# Designing a minibinder for an Actinomycetota DUF4258 domain-containing protein

The target is a DUF4258 domain-containing protein from Actinomycetota.

Target sequence: MDDKRLSGYPDGGVVIAESARKHGVSDEDMVHAARHAIAEVGQGDRVLLIGAGLDGSLLEVVVLDPDTDPVIIHAMALRPKFYAYLPWGR

Starting binder: MSDEEFKEEIRRLRDEAIEALRREFGEEAAEEFARAMPEDEFDDENSVFVAFGLILSQYEGSPRMREYRRRFRRIMRRRRQ

A model of the two together, with the target as the first chain:
């Protein structure tokens, strides 16, 4: 099984929806966080990816249709209330 | 699905999931879920997805909580249509 879902996306080829930009995260930061995610939660046609932007701060990123035509549809600073729910238990 | 229908479906699901968490996993689990899903965040469907995804993933061993996860998937699918 291919495990390179988001790490396989070209930096310049990732599609970003306008909804992903509404919280002020730059395109570069959200792509970096998605490509280097430290946590992944899939549900239905979407996946949540948690990773650091270029300055090292954690972002929550949602990708639609990750296995076919991936589109980043959401990105914002990871809300601290969710740290306790991360799958890796930090 | 309209914005108002989505918010109503999410509110119902949240309230039912809170009560189910309370019964199966206790008051603390229920209160944490309630705090993670305040009504003022229902306007942002992707923020709702993040909250439901993270919280419900903690309970994959519970058949009842898997039912709520399936219902959440159906709501999101209908919202996309």
């Amino acid at each position: 099984m291919d495990d390179k879902r988001l790490s396989g996306y070209p930096d310049g080829g990732v599609v970003i929806a306008e909804s992903a930009r509404k919280h002020g995260v730059s395109d570069e930061d959200m792509v970096h966080a998605a490509r280097h995610a430290i946590a992944e939660v899939g549900q239905g046609d979407r996946v949540l990816l948690i990773g650091a932007g270029l300055d090292g701060s954690l972002l929550e990123v949602v990708v639609l249709d990750p296995d076919t035509d991936p589109v980043i549809i959401h990105a914002m600073a990871l809300r601290p209330k969710f740290y306790a729910y991360l799958p890796w238990g930090r | 699905m309209s914005d108002e229908e989505f918010k109503e479906e999410i509110r119902r699901l949240r309230d039912e999931a809170i009560e189910a968490l309370r019964r199966e996993f206790g008051e603390e689990a229920a209160e944490e879920f309630a705090r993670a899903m305040p009504e003022d965040e229902f306007d942002d469907e992707n923020s709702v997805f993040v909250a439901f995804g993270l919280i419900l993933s903690q309970y994959e061993g519970s058949p009842r909580m898997r039912e709520y996860r399936r219902r959440f998937r159906r709501i999101m699918r209908r919202r996309r249509q």

Every structure and binding effect described here is predicted by computation, not measured.

## Around the target's Gln43 and Phe82

Q: Is p.Phe72Tyr, in binder helix 4, predicted to give the target a stronger partner than the starting sequence?

A: No, a weaker one, and the parent sequence stays. Phe72 rests against target Gln43. Tyrosine adds only a hydroxyl, but this variant cannot be placed reliably on the target, so the cause is unclear.

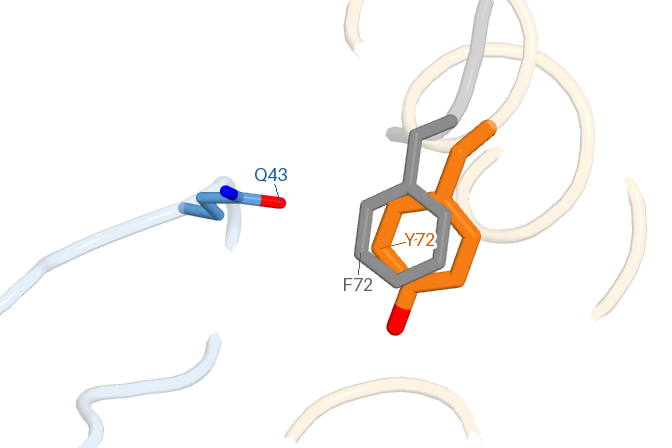
Binder p.Phe72Tyr beside target Gln43, with the old side chain gray, the new one orange and target residues blue. These views use one predicted model apiece and draw its polar contacts as dashes; the text counts only contacts that most of the models share.

Q: How would p.Ala51Trp, in helix 3, change the binder's engagement with the target?

A: It greatly weakens predicted engagement and is dropped. Ala51 sits against target Phe82. The variant has no trustworthy bound structure, but a bulky indole plausibly cannot fit where a methyl group does.

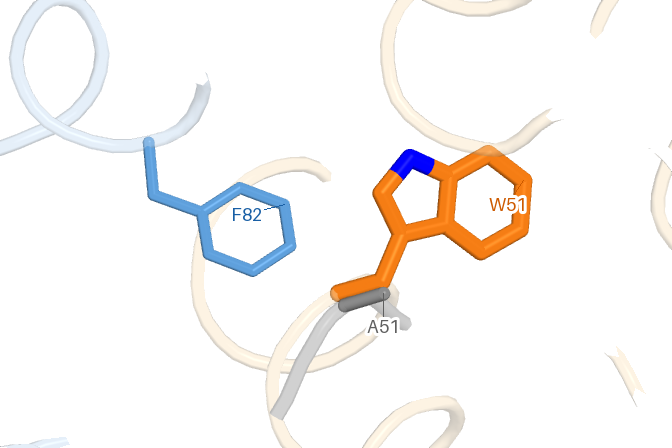
Binder p.Ala51Trp beside target Phe82.

Q: In the computational model, does p.Arg73Asp, in helix 4, tighten or loosen the complex?

A: It tightens the complex greatly and joins the parent sequence. Arg73 lies against target Gly44, whereas aspartate only grazes the target's Gln43, Gly44 and Asp45. These contacts do not explain the gain, particularly with a negative charge now near the target's Asp45.

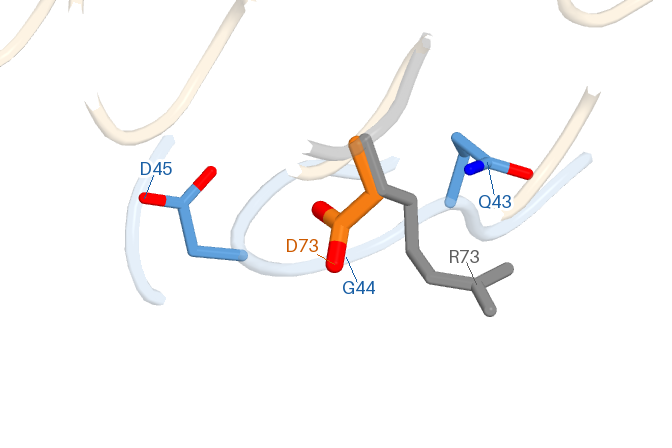
Binder p.Arg73Asp beside target Gln43, Gly44 and Asp45.

## Around the target's Arg79, Lys81 and Tyr85

Q: How would you characterise the impact of p.Glu32Ile, in helix 2, together with p.Phe72Tyr on the bound state?

A: The modelled bound state is strongly destabilised, so neither change is kept. Isoleucine still touches target Tyr85 but cannot make glutamate's hydrogen bond to it. Tyr72 meets target Gln43 as phenylalanine does. Since tyrosine alone is already unfavorable, the loss cannot be pinned on Ile32.

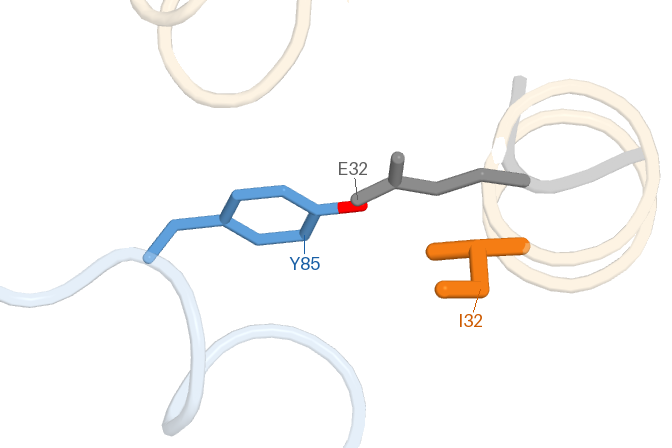
Binder p.Glu32Ile beside target Tyr85.

Q: Does p.Ala51Asp give the target a stronger predicted partner than the parent sequence?

A: No, a weaker one, and Ala51 stays. Aspartate keeps the contact with target Phe82 and adds salt bridges to target Arg79 and Lys81, while binder Ser47 loses its backbone hydrogen bond to Arg79. Partly burying a charge against an aromatic ring may cost more than the bridges repay.

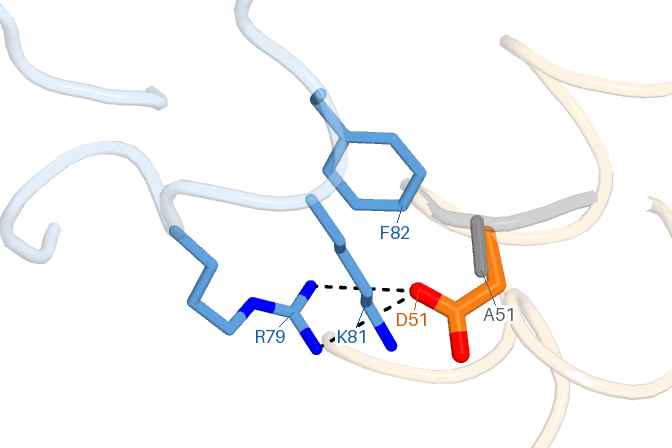
Binder p.Ala51Asp beside target Arg79, Lys81 and Phe82.

Q: How would p.Glu41Gln, in the loop before helix 3, and p.Ile55Leu, within that helix, change engagement?

A: They weaken predicted engagement and are set aside. Neutral glutamine replaces salt bridges to target Arg79 and Lys81 with a hydrogen bond to Arg79. Leu55 still meets target Tyr85, although binder Leu54 no longer does. The lost charge is a plausible cause, but neither change is tested alone.

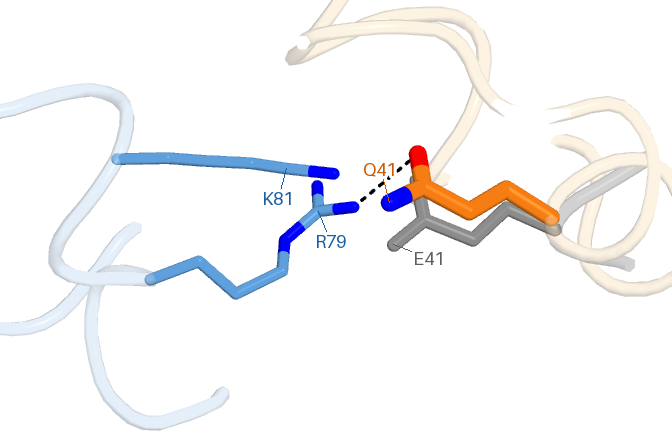
Binder p.Glu41Gln beside target Arg79 and Lys81.

## Where the loop enters helix 3

Q: Do p.Asp44Trp, in the loop, and p.Phe49Trp, in helix 3, tighten or loosen the modelled complex?

A: They loosen it greatly, and both are dropped, with no dependable bound structure emerging. In the parent sequence, Asp44 pairs with target Lys22, and Phe49 nestles among target Gln43, Arg46, Val47, Leu48 and Val62. Removing the charge, crowding that site, or both could be responsible.

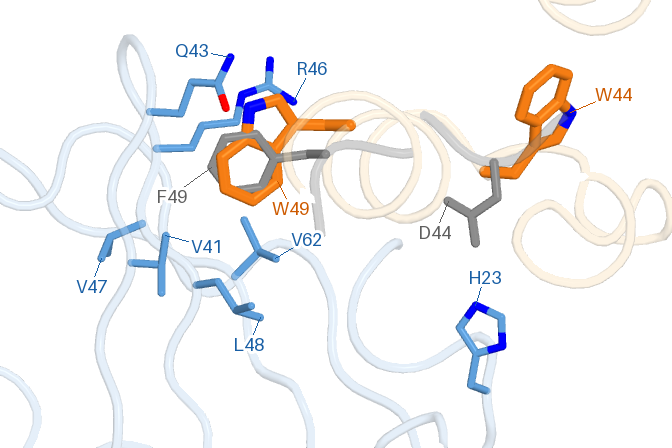
Binder p.Asp44Trp and p.Phe49Trp with target His23, Val41, Gln43, Arg46, Val47, Leu48 and Val62.

Q: What impact does p.Ser47Gln, early in helix 3, have on the bound state?

A: The predicted bound state is stabilised, and Gln47 is carried forward. Serine offers only a backbone hydrogen bond to target Arg79. Glutamine keeps it, adds a side-chain hydrogen bond, and lies against target Met76 and Arg79. Its longer reach seems to outweigh the loss of binder Glu45's salt bridge to target Arg46.

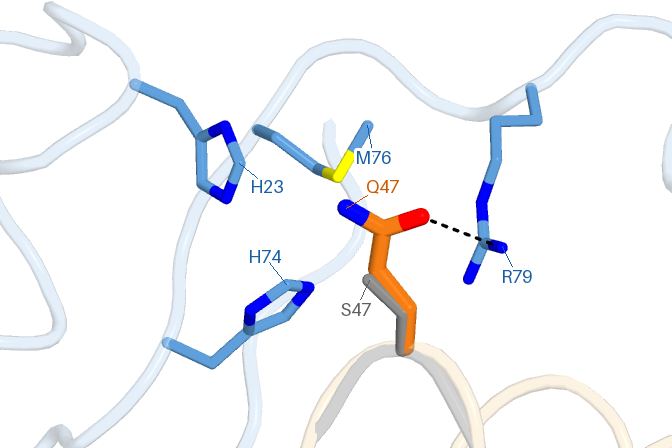
Binder p.Ser47Gln with target His23, His74, Met76 and Arg79.

Q: Is the target predicted to find a stronger partner in a variant with p.Glu41Val and p.Phe72Tyr?

A: No, a much weaker one, and the parent sequence stands. Valine loses the salt bridges to target Arg79 and Lys81, and binder Ala36 and Gln47 lose backbone hydrogen bonds to that pair. This suggests Glu41 anchors the region, although Tyr72, still against target Gln43, may share the blame.

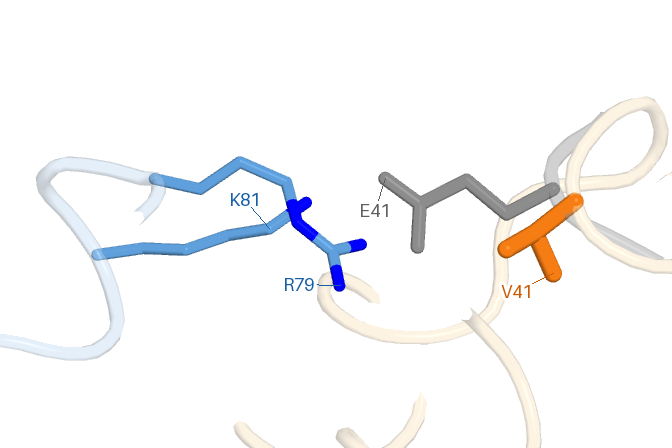
Binder p.Glu41Val beside target Arg79 and Lys81.

## Helix 3 and its flanking helices

Q: How would p.Ile55Pro, in helix 3, and p.Asp73Glu, in helix 4, change engagement?

A: They leave predicted engagement essentially unchanged and are not adopted. Proline, though usually awkward in a helix, keeps the contact with target Tyr85. Glutamate reaches further than aspartate, touching target Gln43 and Gly44 and hydrogen bonding to the Gly44 backbone. Both may be tolerated, or their effects may cancel.

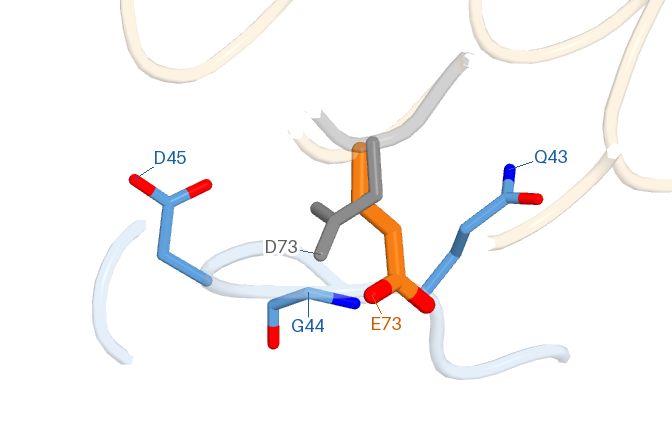
Binder p.Asp73Glu beside target Gln43, Gly44 and Asp45.

Q: In the model, does p.Val50Pro, in helix 3, tighten or loosen the complex?

A: It loosens the complex, so Val50 stays. Proline retains valine's contacts with target Leu48 and Phe82 but loses Glu60. Binder Asp44, Asn46 and Gln47 also lose hydrogen bonds to target His23, Ile73 and Arg79, respectively, though Asn46 gains one to target Arg46. Lacking a backbone NH, proline may distort this stretch.

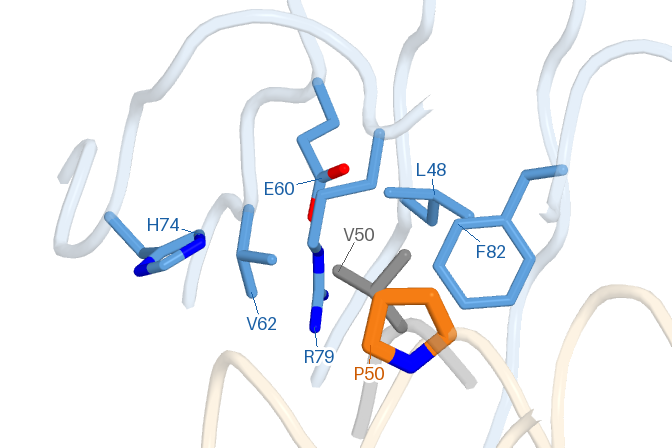
Binder p.Val50Pro with target Leu48, Glu60, Val62, His74, Arg79 and Phe82.

Q: How would you characterise the impact of p.Glu32Arg, in helix 2, and p.Arg80Lys, in helix 4?

A: The modelled bound state is destabilised, and neither is kept. Arg32 loses the hydrogen bond to target Tyr85 and only brushes it. Lys80 gives up arginine's salt bridges to target Asp45 and Asp65 and its contact with Leu64. Arginine's broad guanidinium group may span two acids better than lysine can, but the changes are not separated.

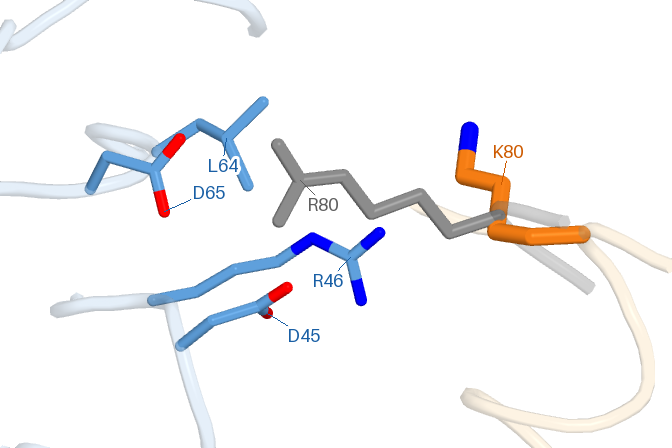
Binder p.Arg80Lys with target Asp45, Arg46, Leu64 and Asp65.

Q: Does p.Arg69Lys, in helix 4, give the target a stronger predicted partner?

A: No, a roughly equivalent one, and Arg69 stays. Arginine's side chain hydrogen bonds to target Gln43 and the Gly42 backbone. Lysine loses both bonds but still lies against Gln43, with a backbone hydrogen bond to it. Arginine's extra bonds appear dispensable.

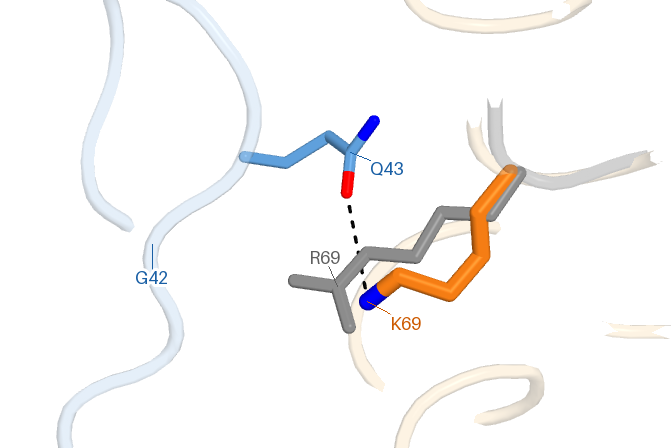
Binder p.Arg69Lys beside target Gly42 and Gln43.

Q: How would p.Glu32His change the binder's engagement?

A: Predicted engagement hardly moves, and Glu32 stays. Histidine loses the hydrogen bond and most of the contact with target Tyr85, while binder Glu45 regains its bridge to target Arg46. Position 32 seems to contribute little, which points toward the accompanying changes in the earlier paired variants.

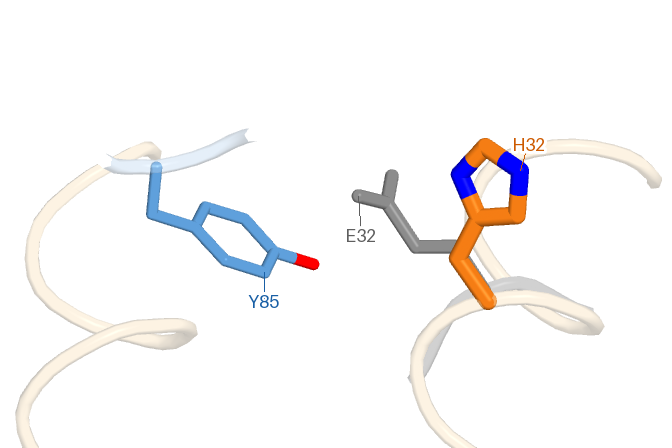
Binder p.Glu32His beside target Tyr85.

Q: Does p.Arg69Leu tighten or loosen the computed complex?

A: Neither; it is about the same, and the change is not taken up. Like lysine, leucine keeps the contact and backbone hydrogen bond with target Gln43 while losing the side-chain bonds. Even a positive charge appears unnecessary here.

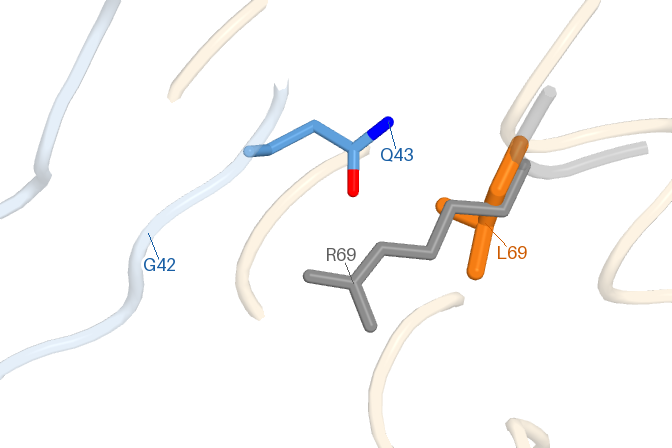
Binder p.Arg69Leu beside target Gly42 and Gln43.

## Helix 3 on the target's strands

Q: What impact do p.Val50Ile and p.Leu54Phe have on the bound state?

A: The predicted bound state is strongly destabilised, and both are dropped. Each larger side chain keeps its old contacts: binder Ile50 adds target Val62, and Phe54 adds target Val41 and Tyr85. Meanwhile, binder Asn46 loses its bond to the target's Ile73 backbone, and binder Met76 parts from target Arg46. Together, the larger residues may overfill a snug surface.

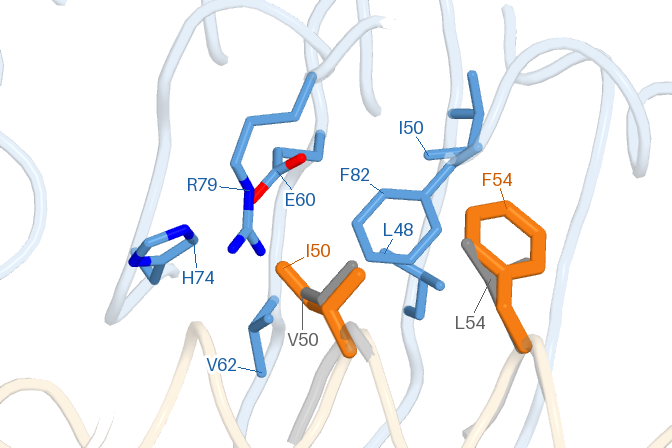
Binder p.Val50Ile and p.Leu54Phe with target Leu48, Ile50, Glu60, Val62, His74, Arg79 and Phe82.

Q: Are p.Phe49Met and p.Gly53Ala predicted to give the target a stronger partner than the parent sequence?

A: Yes, a stronger one, and both are kept. Methionine meets the same target residues as phenylalanine: Gln43, Arg46, Val47, Leu48 and Val62. Alanine rests on target Gln43, which glycine only grazes. Binder Glu45 and Asn46 gain bonds to target Arg46, although the Asn46 and Met76 contacts lost in the previous variant disappear here too. Methionine's flexibility may ease the fit, and alanine may steady the helix, but neither can be credited alone.

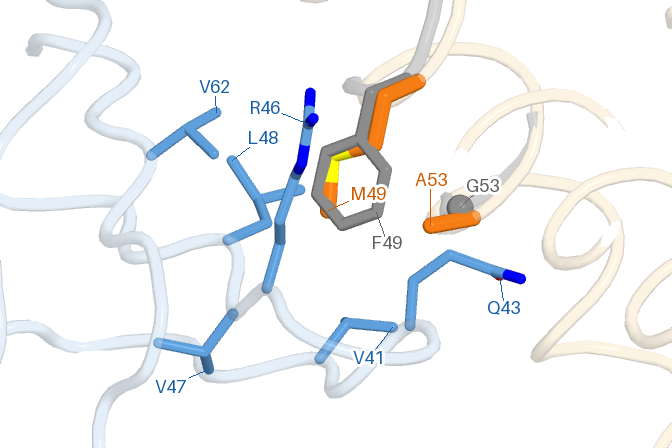
Binder p.Phe49Met and p.Gly53Ala with target Val41, Gln43, Arg46, Val47, Leu48 and Val62.

## The whole interface

The best design carries p.Ser47Gln, p.Phe49Met, p.Gly53Ala and p.Arg73Asp. It is predicted to bind far better than the starting sequence, with a confidently modelled interface.

Final binder: MSDEEFKEEIRRLRDEAIEALRREFGEEAAEEFARAMPEDEFDDENQVMVAFALILSQYEGSPRMREYRRRFDRIMRRRRQ

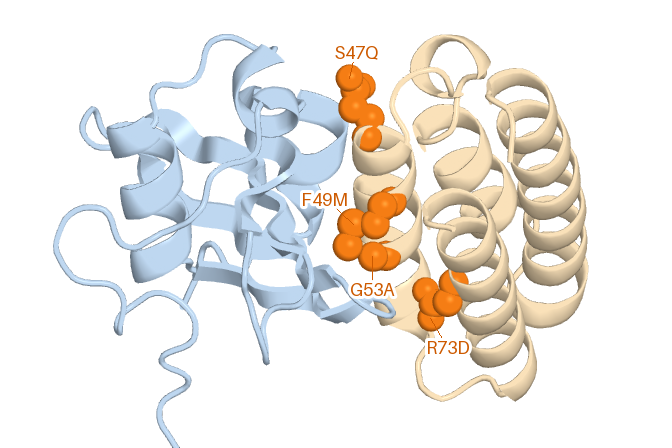
The final complex, with the target pale blue, the binder pale orange and the changed side chains as orange spheres.

The predictions favor modestly sized nonpolar side chains along binder helix 3. Met49, Val50, Ala51, Ala53 and Leu54 cover a surface built around the target's Gln43, Leu48, Val62 and Phe82. Beside them, glutamine at binder position 47 is preferred over serine for reaching target Met76 and Arg79.

Around this core, the models favor keeping binder Glu41 against target Arg79 and Lys81, Asp44 against Lys22, and Arg80 against Asp45 and Asp65, although that evidence comes only from paired changes. Helix 4 does best with phenylalanine at 72 and an acidic residue in place of arginine at 73. Position 69 accepts lysine or leucine, and position 32 accepts histidine.

The predictions argue against tryptophan or aspartate at binder position 51, proline at 50, tyrosine at 72, and enlarging 50 and 54 together, even when such changes add contacts.